Designing a small helical binder for a rhodanese domain

The surface our binder covers belongs to a rhodanese domain-containing protein from Pseudomonadota. It takes in a short polar helix, a loop bearing an isoleucine and a valine, and a stretch rich in basic residues. The binder, 69 residues long, meets it with its first and third helices.

Target sequence: MIDEKTPQETWLQLKSDVNAILIDVRTPQEWDRIGYPDLLSLGKDVVRVSVQNIVGERNDKFVLDLKAAGIQPEQKLYFICRSGKRSLLAADLAQQAGFHNVINVTDGFEGPADQTGNTGTIAGWLAEKLPAIQPI

Starting binder: SEEYYRRLYRFIKSWVPVYAAYLEAKAAGLGPESAPSRAFEAKLRADGVTLREFLNLVDELQRYLDDQQ

A model of the two together, with the target as the first chain:
Amino acid sequence: MIDEKTPQETWLQLKSDVNAILIDVRTPQEWDRIGYPDLLSLGKDVVRVSVQNIVGERNDKFVLDLKAAGIQPEQKLYFICRSGKRSLLAADLAQQAGFHNVINVTDGFEGPADQTGNTGTIAGWLAEKLPAIQPI
Amino acid sequence: SEEYYRRLYRFIKSWVPVYAAYLEAKAAGLGPESAPSRAFEAKLRADGVTLREFLNLVDELQRYLDDQQ
Repeated sequence: MIDEKTPQETWLQLKSDVNAILIDVRTPQEWDRIGYPDLLSLGKDVVRVSVQNIVGERNDKFVLDLKAAGIQPEQKLYFICRSGKRSLLAADLAQQAGFHNVINVTDGFEGPADQTGNTGTIAGWLAEKLPAIQPI
Repeated sequence: SEEYYRRLYRFIKSWVPVYAAYLEAKAAGLGPESAPSRAFEAKLRADGVTLREFLNLVDELQRYLDDQQ
């Protein structure tokens, strides 16, 4: 069972727990075109490690990439993606690899689309108005 | 339609090696004259898409795949 937390709950944990780490598992083009969480005011930086490529194939090196980013097994790992599905997979893969404190961030960075097809308006990191780096 | 997304998947799948090499070249600071960058540009021309159109198709496929269970 993978625990789940909202973006706001995740923000509060990142603020209060020095061992809490946010991991964005989206693709590089999503980071470049849409943006990603901005943790500067908390003295932290989001770890960016893709769990899947542009056609949804697993990154076979995902666990190795987490370790290469310096992530320790005792840290509390919050996984975020676009809407919560890829990050659930990422949390499960990390748990199977021995990372015991894994959490899925519900609704992700962009969340679900609204009636007009726009994201970031109903739920998720952007809809909750949490700090983000976004391109111009 | 399901047929549209199967065609989209196959199209984007054909790009995976060229795009990965292109991203690696960019990360290494290589310019547009590098072999990976030239191969990427050649494939854009061969497939008749601009960079922007290619990336929009990638975004479309990713949204579809996320919406699948």

All structures and outcomes here come from computation, with nothing measured by experiment. Each candidate carries a mutation in the binder and is compared with the parent sequence, the best design up to that point.

Problem. Binder Asp66, in the third helix, forms salt bridges with target Arg82 and Arg86. Is predicted binding diminished in the D66Q candidate?

Solution. Yes, diminished. Glutamine still lies against Arg82 and hydrogen-bonds to it, but the salt bridges are gone. A neutral amide is probably a poorer partner for this basic patch.

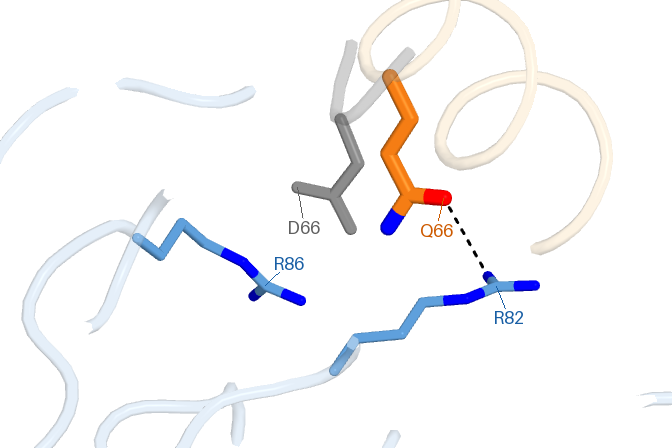
D66Q beside target Arg82 and Arg86, with the old side chain gray, the new one orange and target residues blue. The close-ups each come from a single predicted structure, whose polar contacts are dashed; the description keeps to bonds found in a majority of the models.

Problem. Binder Gln62, also in the third helix, hydrogen-bonds to target Thr27. Describe the predicted binding consequence of Q62I.

Solution. Improvement. Isoleucine gives up that bond but nestles against target Gln29, Glu30 and Ile54, while binder Tyr19 and Leu55 gain hydrogen bonds to Gln29. The site seems to value a snug nonpolar fit. This candidate becomes the parent sequence.

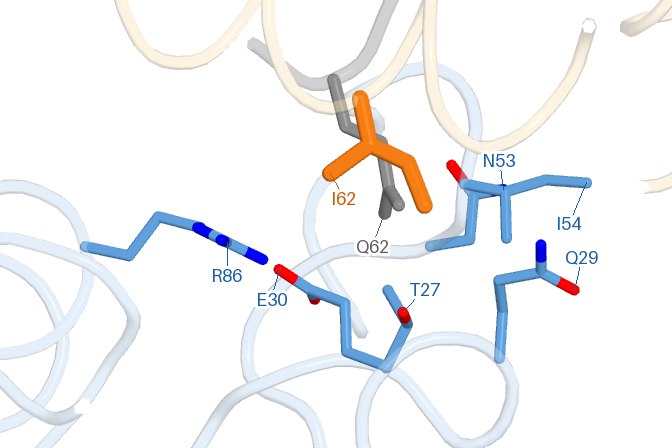
Q62I with target Thr27, Gln29, Glu30 and Ile54.

Problem. Binder Lys13, in the first helix, rests on target Val55 and forms a salt bridge with target Glu57. Is the K13E candidate predicted to be a stronger binder than the parent sequence, or a weaker one?

Solution. A weaker one. Glutamate loses the Val55 contact and sets a negative charge near Glu57, probably turning attraction into repulsion. Lysine stays.

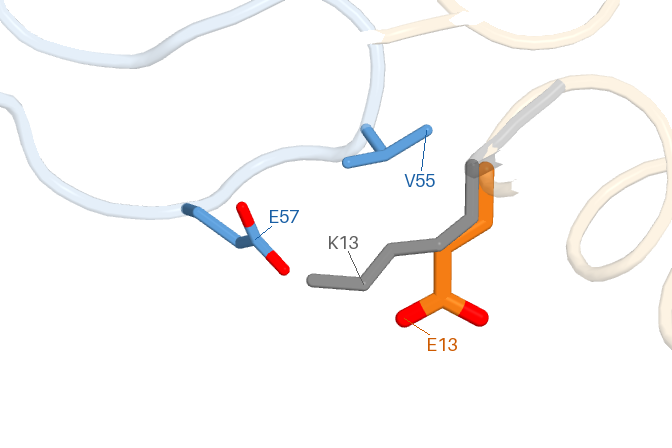
K13E with target Val55 and Glu57.

Problem. Binder Ile62 sits against target Gln29, Glu30 and Ile54. Determine whether predicted binding rises after I62Y.

Solution. No, it falls sharply. Tyrosine keeps Ile54 and hydrogen-bonds to target Gln52 and Arg86, but leaves Gln29 and Glu30. The ring may be too large for the space isoleucine fills, and the new bonds do not compensate.

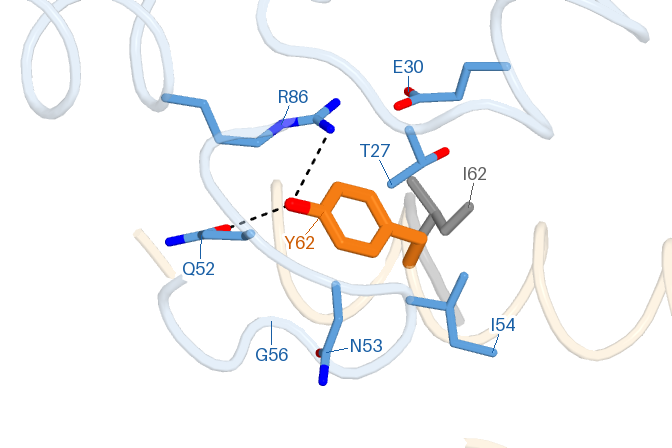
I62Y with target Glu30, Gln52, Ile54 and Arg86.

Problem. Binder Leu61, in the third helix, touches target Val55. How does L61V affect the computed thermodynamic favourability of binding?

Solution. It is essentially unaffected. The shorter valine leaves Val55 and only grazes target Ile54, suggesting that this contact contributes little. With nothing gained, leucine stays.

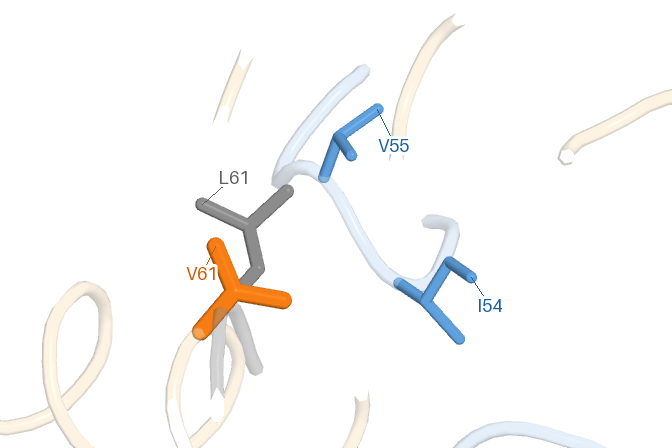
L61V with target Ile54 and Val55.

Problem. Binder Val16, in the first helix, lies against target Ile54 and Val55. Is predicted binding diminished in the V16S candidate?

Solution. Yes, greatly. Serine hardly reaches Ile54 and loses Val55. Small and polar, it probably leaves these greasy side chains poorly covered.

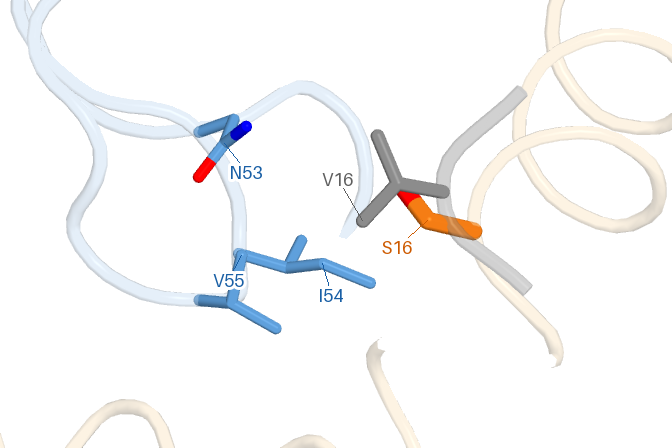
V16S with target Asn53, Ile54 and Val55.

Problem. Binder Ile12, a helical turn earlier, also meets target Ile54 and Val55. What is the predicted consequence of I12M for binding?

Solution. Decline. Methionine is hydrophobic too, yet only brushes both residues. The likely lesson is that shape matters: a branched side chain fills this spot better than a long, flexible one.

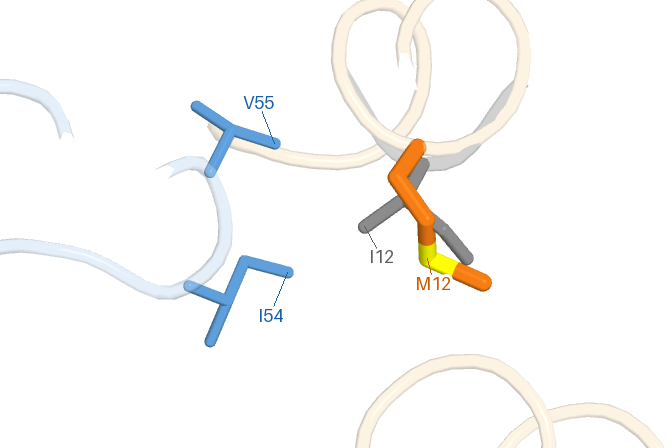
I12M with target Ile54 and Val55.

Problem. In the parent sequence, Asp66 pairs with target Arg82 and Arg86 and hydrogen-bonds to target Ser83. Should we expect the D66K candidate to bind more strongly or more weakly?

Solution. Far more weakly, by prediction. The model cannot place this candidate reliably, so its contacts are unknown. Repulsion between lysine and the arginines is a plausible cause.

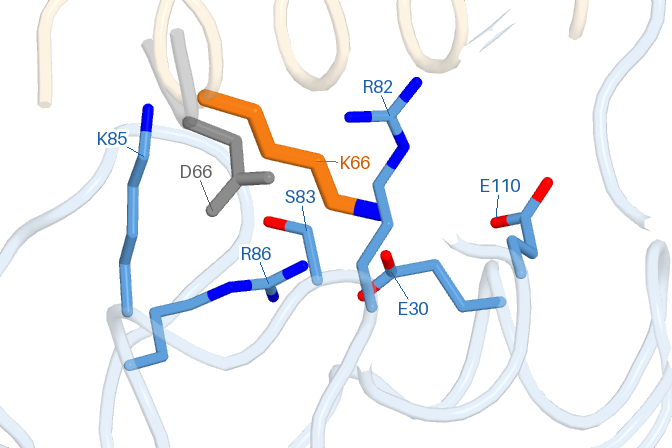
D66K laid onto the parent sequence's pose, with target Arg82, Ser83, Lys85 and Arg86.

Problem. Gln69, the binder's last residue, hydrogen-bonds to target Gln52 and touches target Lys85. Determine whether predicted binding rises after Q69K.

Solution. No, it stays about flat. Lysine drops the hydrogen bond and merely skims Lys85. A chain end is often mobile, which may make its contacts cheap to lose. Glutamine stays.

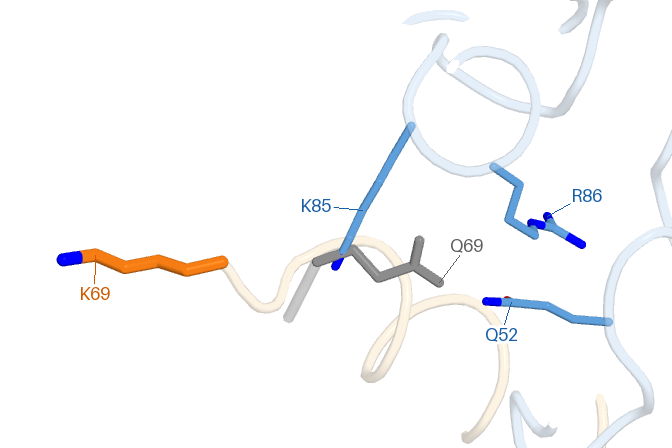
Q69K with target Gln52, Lys85 and Arg86.

Problem. Binder Tyr9, in the first helix, leans on target Val55. What does Y9F do to the computed favourability of binding?

Solution. Next to nothing. Phenylalanine keeps the Val55 contact, so the tyrosine hydroxyl appears dispensable. The parent sequence is unchanged.

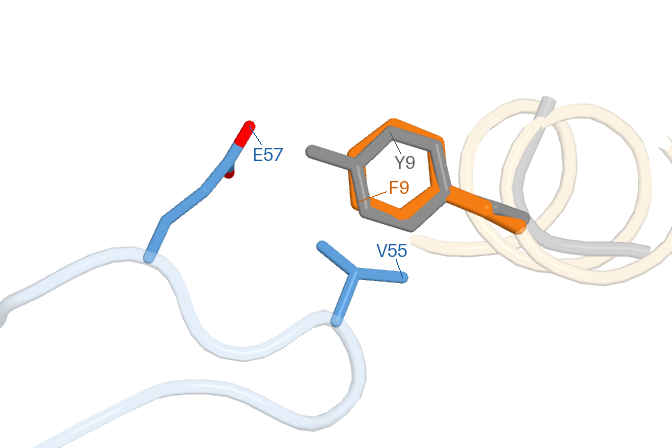
Y9F with target Val55 and Glu57.

Problem. Return to binder Asp66 and its target partners, Arg82, Ser83 and Arg86. Is predicted binding diminished in the D66N candidate?

Solution. Yes, severely. Asparagine manages only a hydrogen bond to Arg86. Since it has nearly the shape of aspartate, the missing charge is the likely cause, in keeping with the glutamine and lysine results.

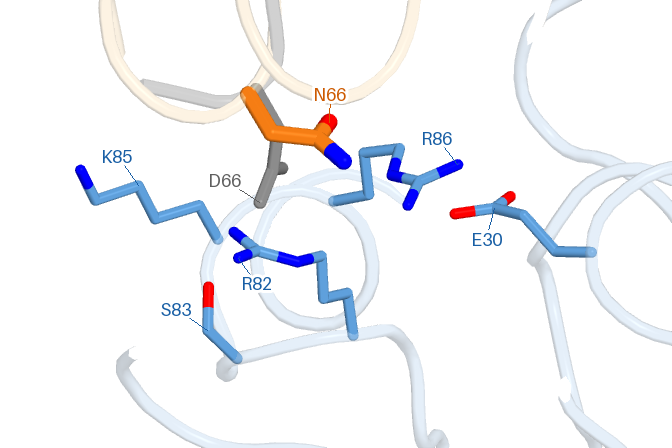
D66N with target Arg82, Ser83 and Arg86.

Problem. Binder Val16 covers target Ile54 and Val55. Give a verdict on the predicted effect of V16T on binding.

Solution. Decline. Threonine keeps only faint contact with both. It resembles valine in shape and costs less than serine did, which suggests that both bulk and nonpolar character count here.

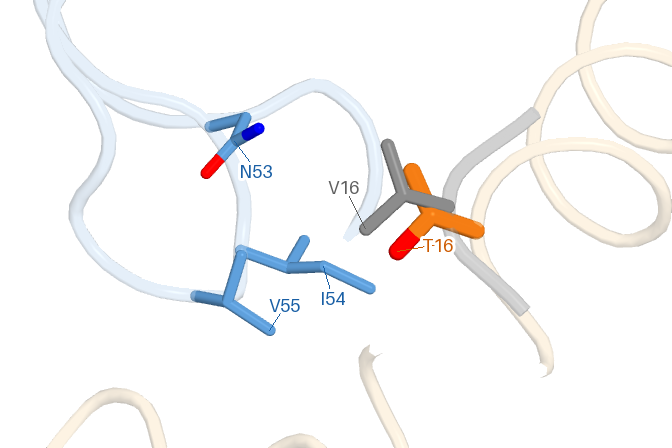
V16T with target Asn53, Ile54 and Val55.

Problem. Binder Val58, in the third helix, fits against target Gln29 and Ile54. Which better describes the V58Y candidate in the model: a stronger binder than the parent sequence, or a weaker one?

Solution. A much weaker one. Tyrosine keeps those contacts, reaches target Glu30 and hydrogen-bonds to target Thr27. However, binder Val16 loses Val55, and binder Tyr19 loses Gln29 and Ile54. The ring probably crowds the first helix away from the target.

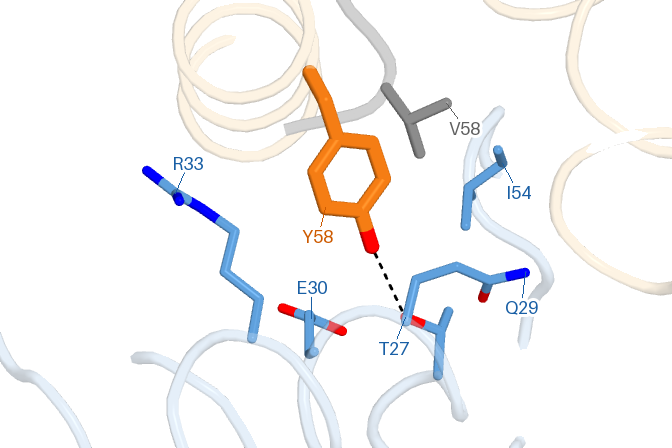
V58Y with target Thr27, Gln29, Glu30 and Ile54.

Problem. Consider again binder Tyr9, which rests on target Val55. Does predicted binding rise after Y9V?

Solution. No, it stays roughly level. Valine scarcely reaches Val55, so even the ring seems optional at this position. Tyrosine is retained.

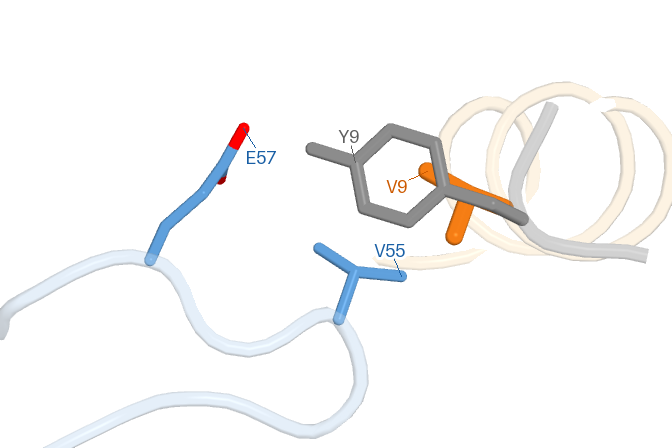
Y9V with target Val55 and Glu57.

Problem. Binder Ile62 contacts target Gln29, Glu30 and Ile54. How is the computed thermodynamic favourability of binding affected by I62F?

Solution. It goes down a long way. Phenylalanine touches target Glu30 and Arg86 but abandons Gln29 and Ile54, and binder Tyr19 and Leu55 lose their hydrogen bonds to Gln29. As tyrosine fared similarly, the ring itself is the likely trouble.

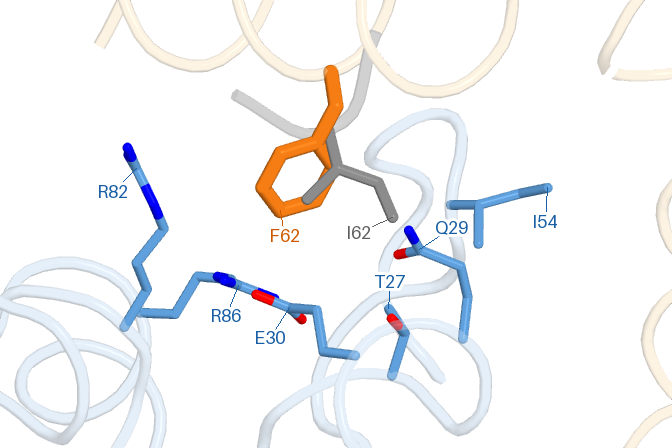
I62F with target Gln29, Glu30, Ile54 and Arg86.

Problem. Binder Leu55, in the third helix, lies against target Arg33 and makes a backbone hydrogen bond to target Gln29. Is predicted binding diminished in the L55P candidate?

Solution. No; it is enhanced. Proline keeps both interactions. Binder Leu23 now meets target Gln29 and Asp32, and binder Lys26 settles against Asp32, but these contacts also appear in candidates that gain nothing, so they do not explain the result. Proline often disrupts helices, and may here subtly reshape one. This candidate becomes the parent sequence.

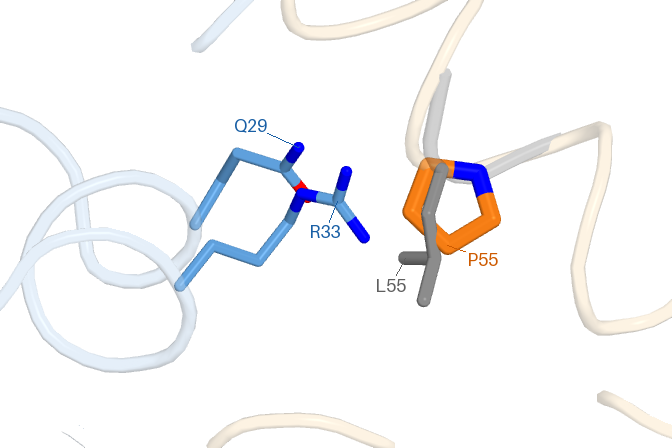
L55P with target Gln29 and Arg33.

Problem. In this parent sequence, Val58 still touches target Gln29 and Ile54. Sum up the predicted binding consequence of V58I.

Solution. Decline, and a steep one. Isoleucine touches the same residues, but binder Ile62 loses Gln29 and binder Lys13 no longer lies against target Val55 and Glu57. As with tyrosine, added bulk seems to unsettle the surrounding fit, even when it is just one carbon.

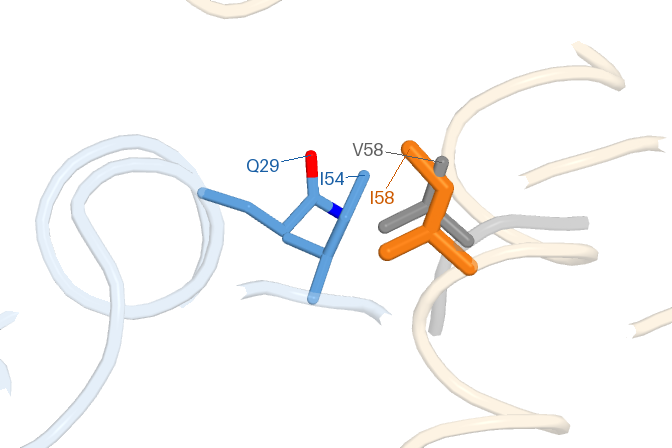
V58I with target Gln29 and Ile54.

Problem. The binder's terminal Gln69 hydrogen-bonds to target Gln52. Is the D69 side chain introduced by Q69D predicted to make a stronger binder or a weaker one?

Solution. Neither; predicted binding is about equivalent. Aspartate loses the bond and makes only glancing contact with target Lys85. Neither charge has mattered here, so the position appears tolerant, and glutamine stays.

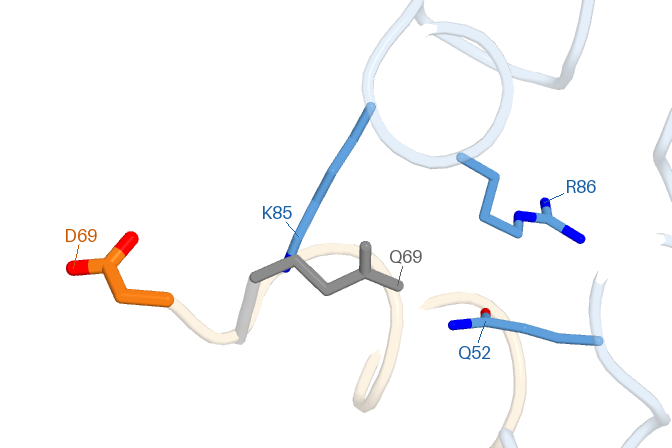
Q69D with target Gln52, Lys85 and Arg86.

Problem. Binder Lys26, in the first helix, lies against target Asp32 and forms a salt bridge with it. Determine whether predicted binding rises after K26R.

Solution. No, it stays about flat. Arginine preserves the salt bridge, so either positive side chain seems to serve. Lysine is kept.

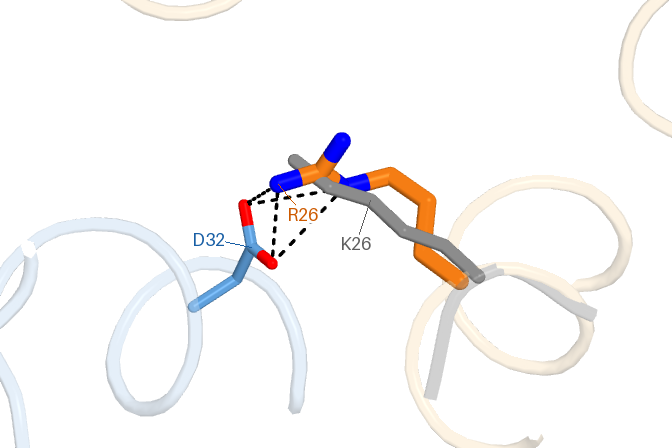
K26R with target Asp32.

The best design overall is therefore Q62I/L55P. It is predicted to bind far better than the starting binder, and its interface is modelled with confidence.

Final binder: SEEYYRRLYRFIKSWVPVYAAYLEAKAAGLGPESAPSRAFEAKLRADGVTLREFPNLVDELIRYLDDQQ

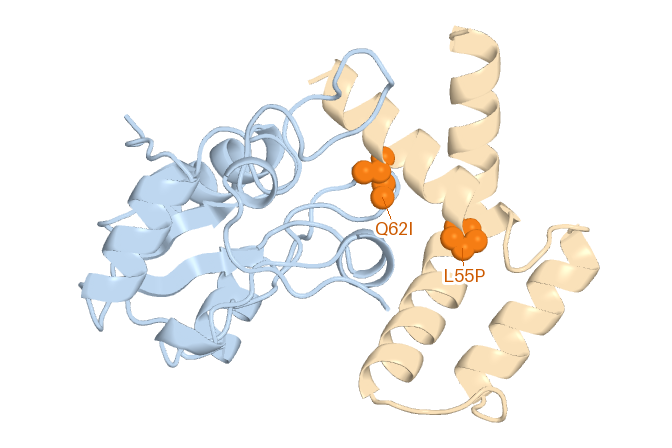
The final complex, with the target pale blue, the binder pale orange and the side chains that differ from the start as orange spheres.

What, then, does this target want? Around its Ile54 and Val55, the predictions favor closely fitted, branched nonpolar side chains: Ile12 and Val16 from the binder's first helix, and Val58 and Ile62 from its third, the latter pair also meeting target Gln29. They disfavor methionine at 12, polar residues at 16, enlarging Val58 and aromatic rings at 62, even when the replacement brings new hydrogen bonds.

Around that core, the predictions favor complementary charge. Binder Asp66 should face target Arg82 and Arg86, where neutral amides and lysine all weaken predicted binding, and binder Lys13 suits target Glu57 better than glutamate does. Proline is preferred to leucine at binder position 55, for reasons that remain unclear. Lysine or arginine serves at binder position 26, and positions 9, 61 and 69 tolerate the mutations tried, making them the likeliest places for change at little predicted cost.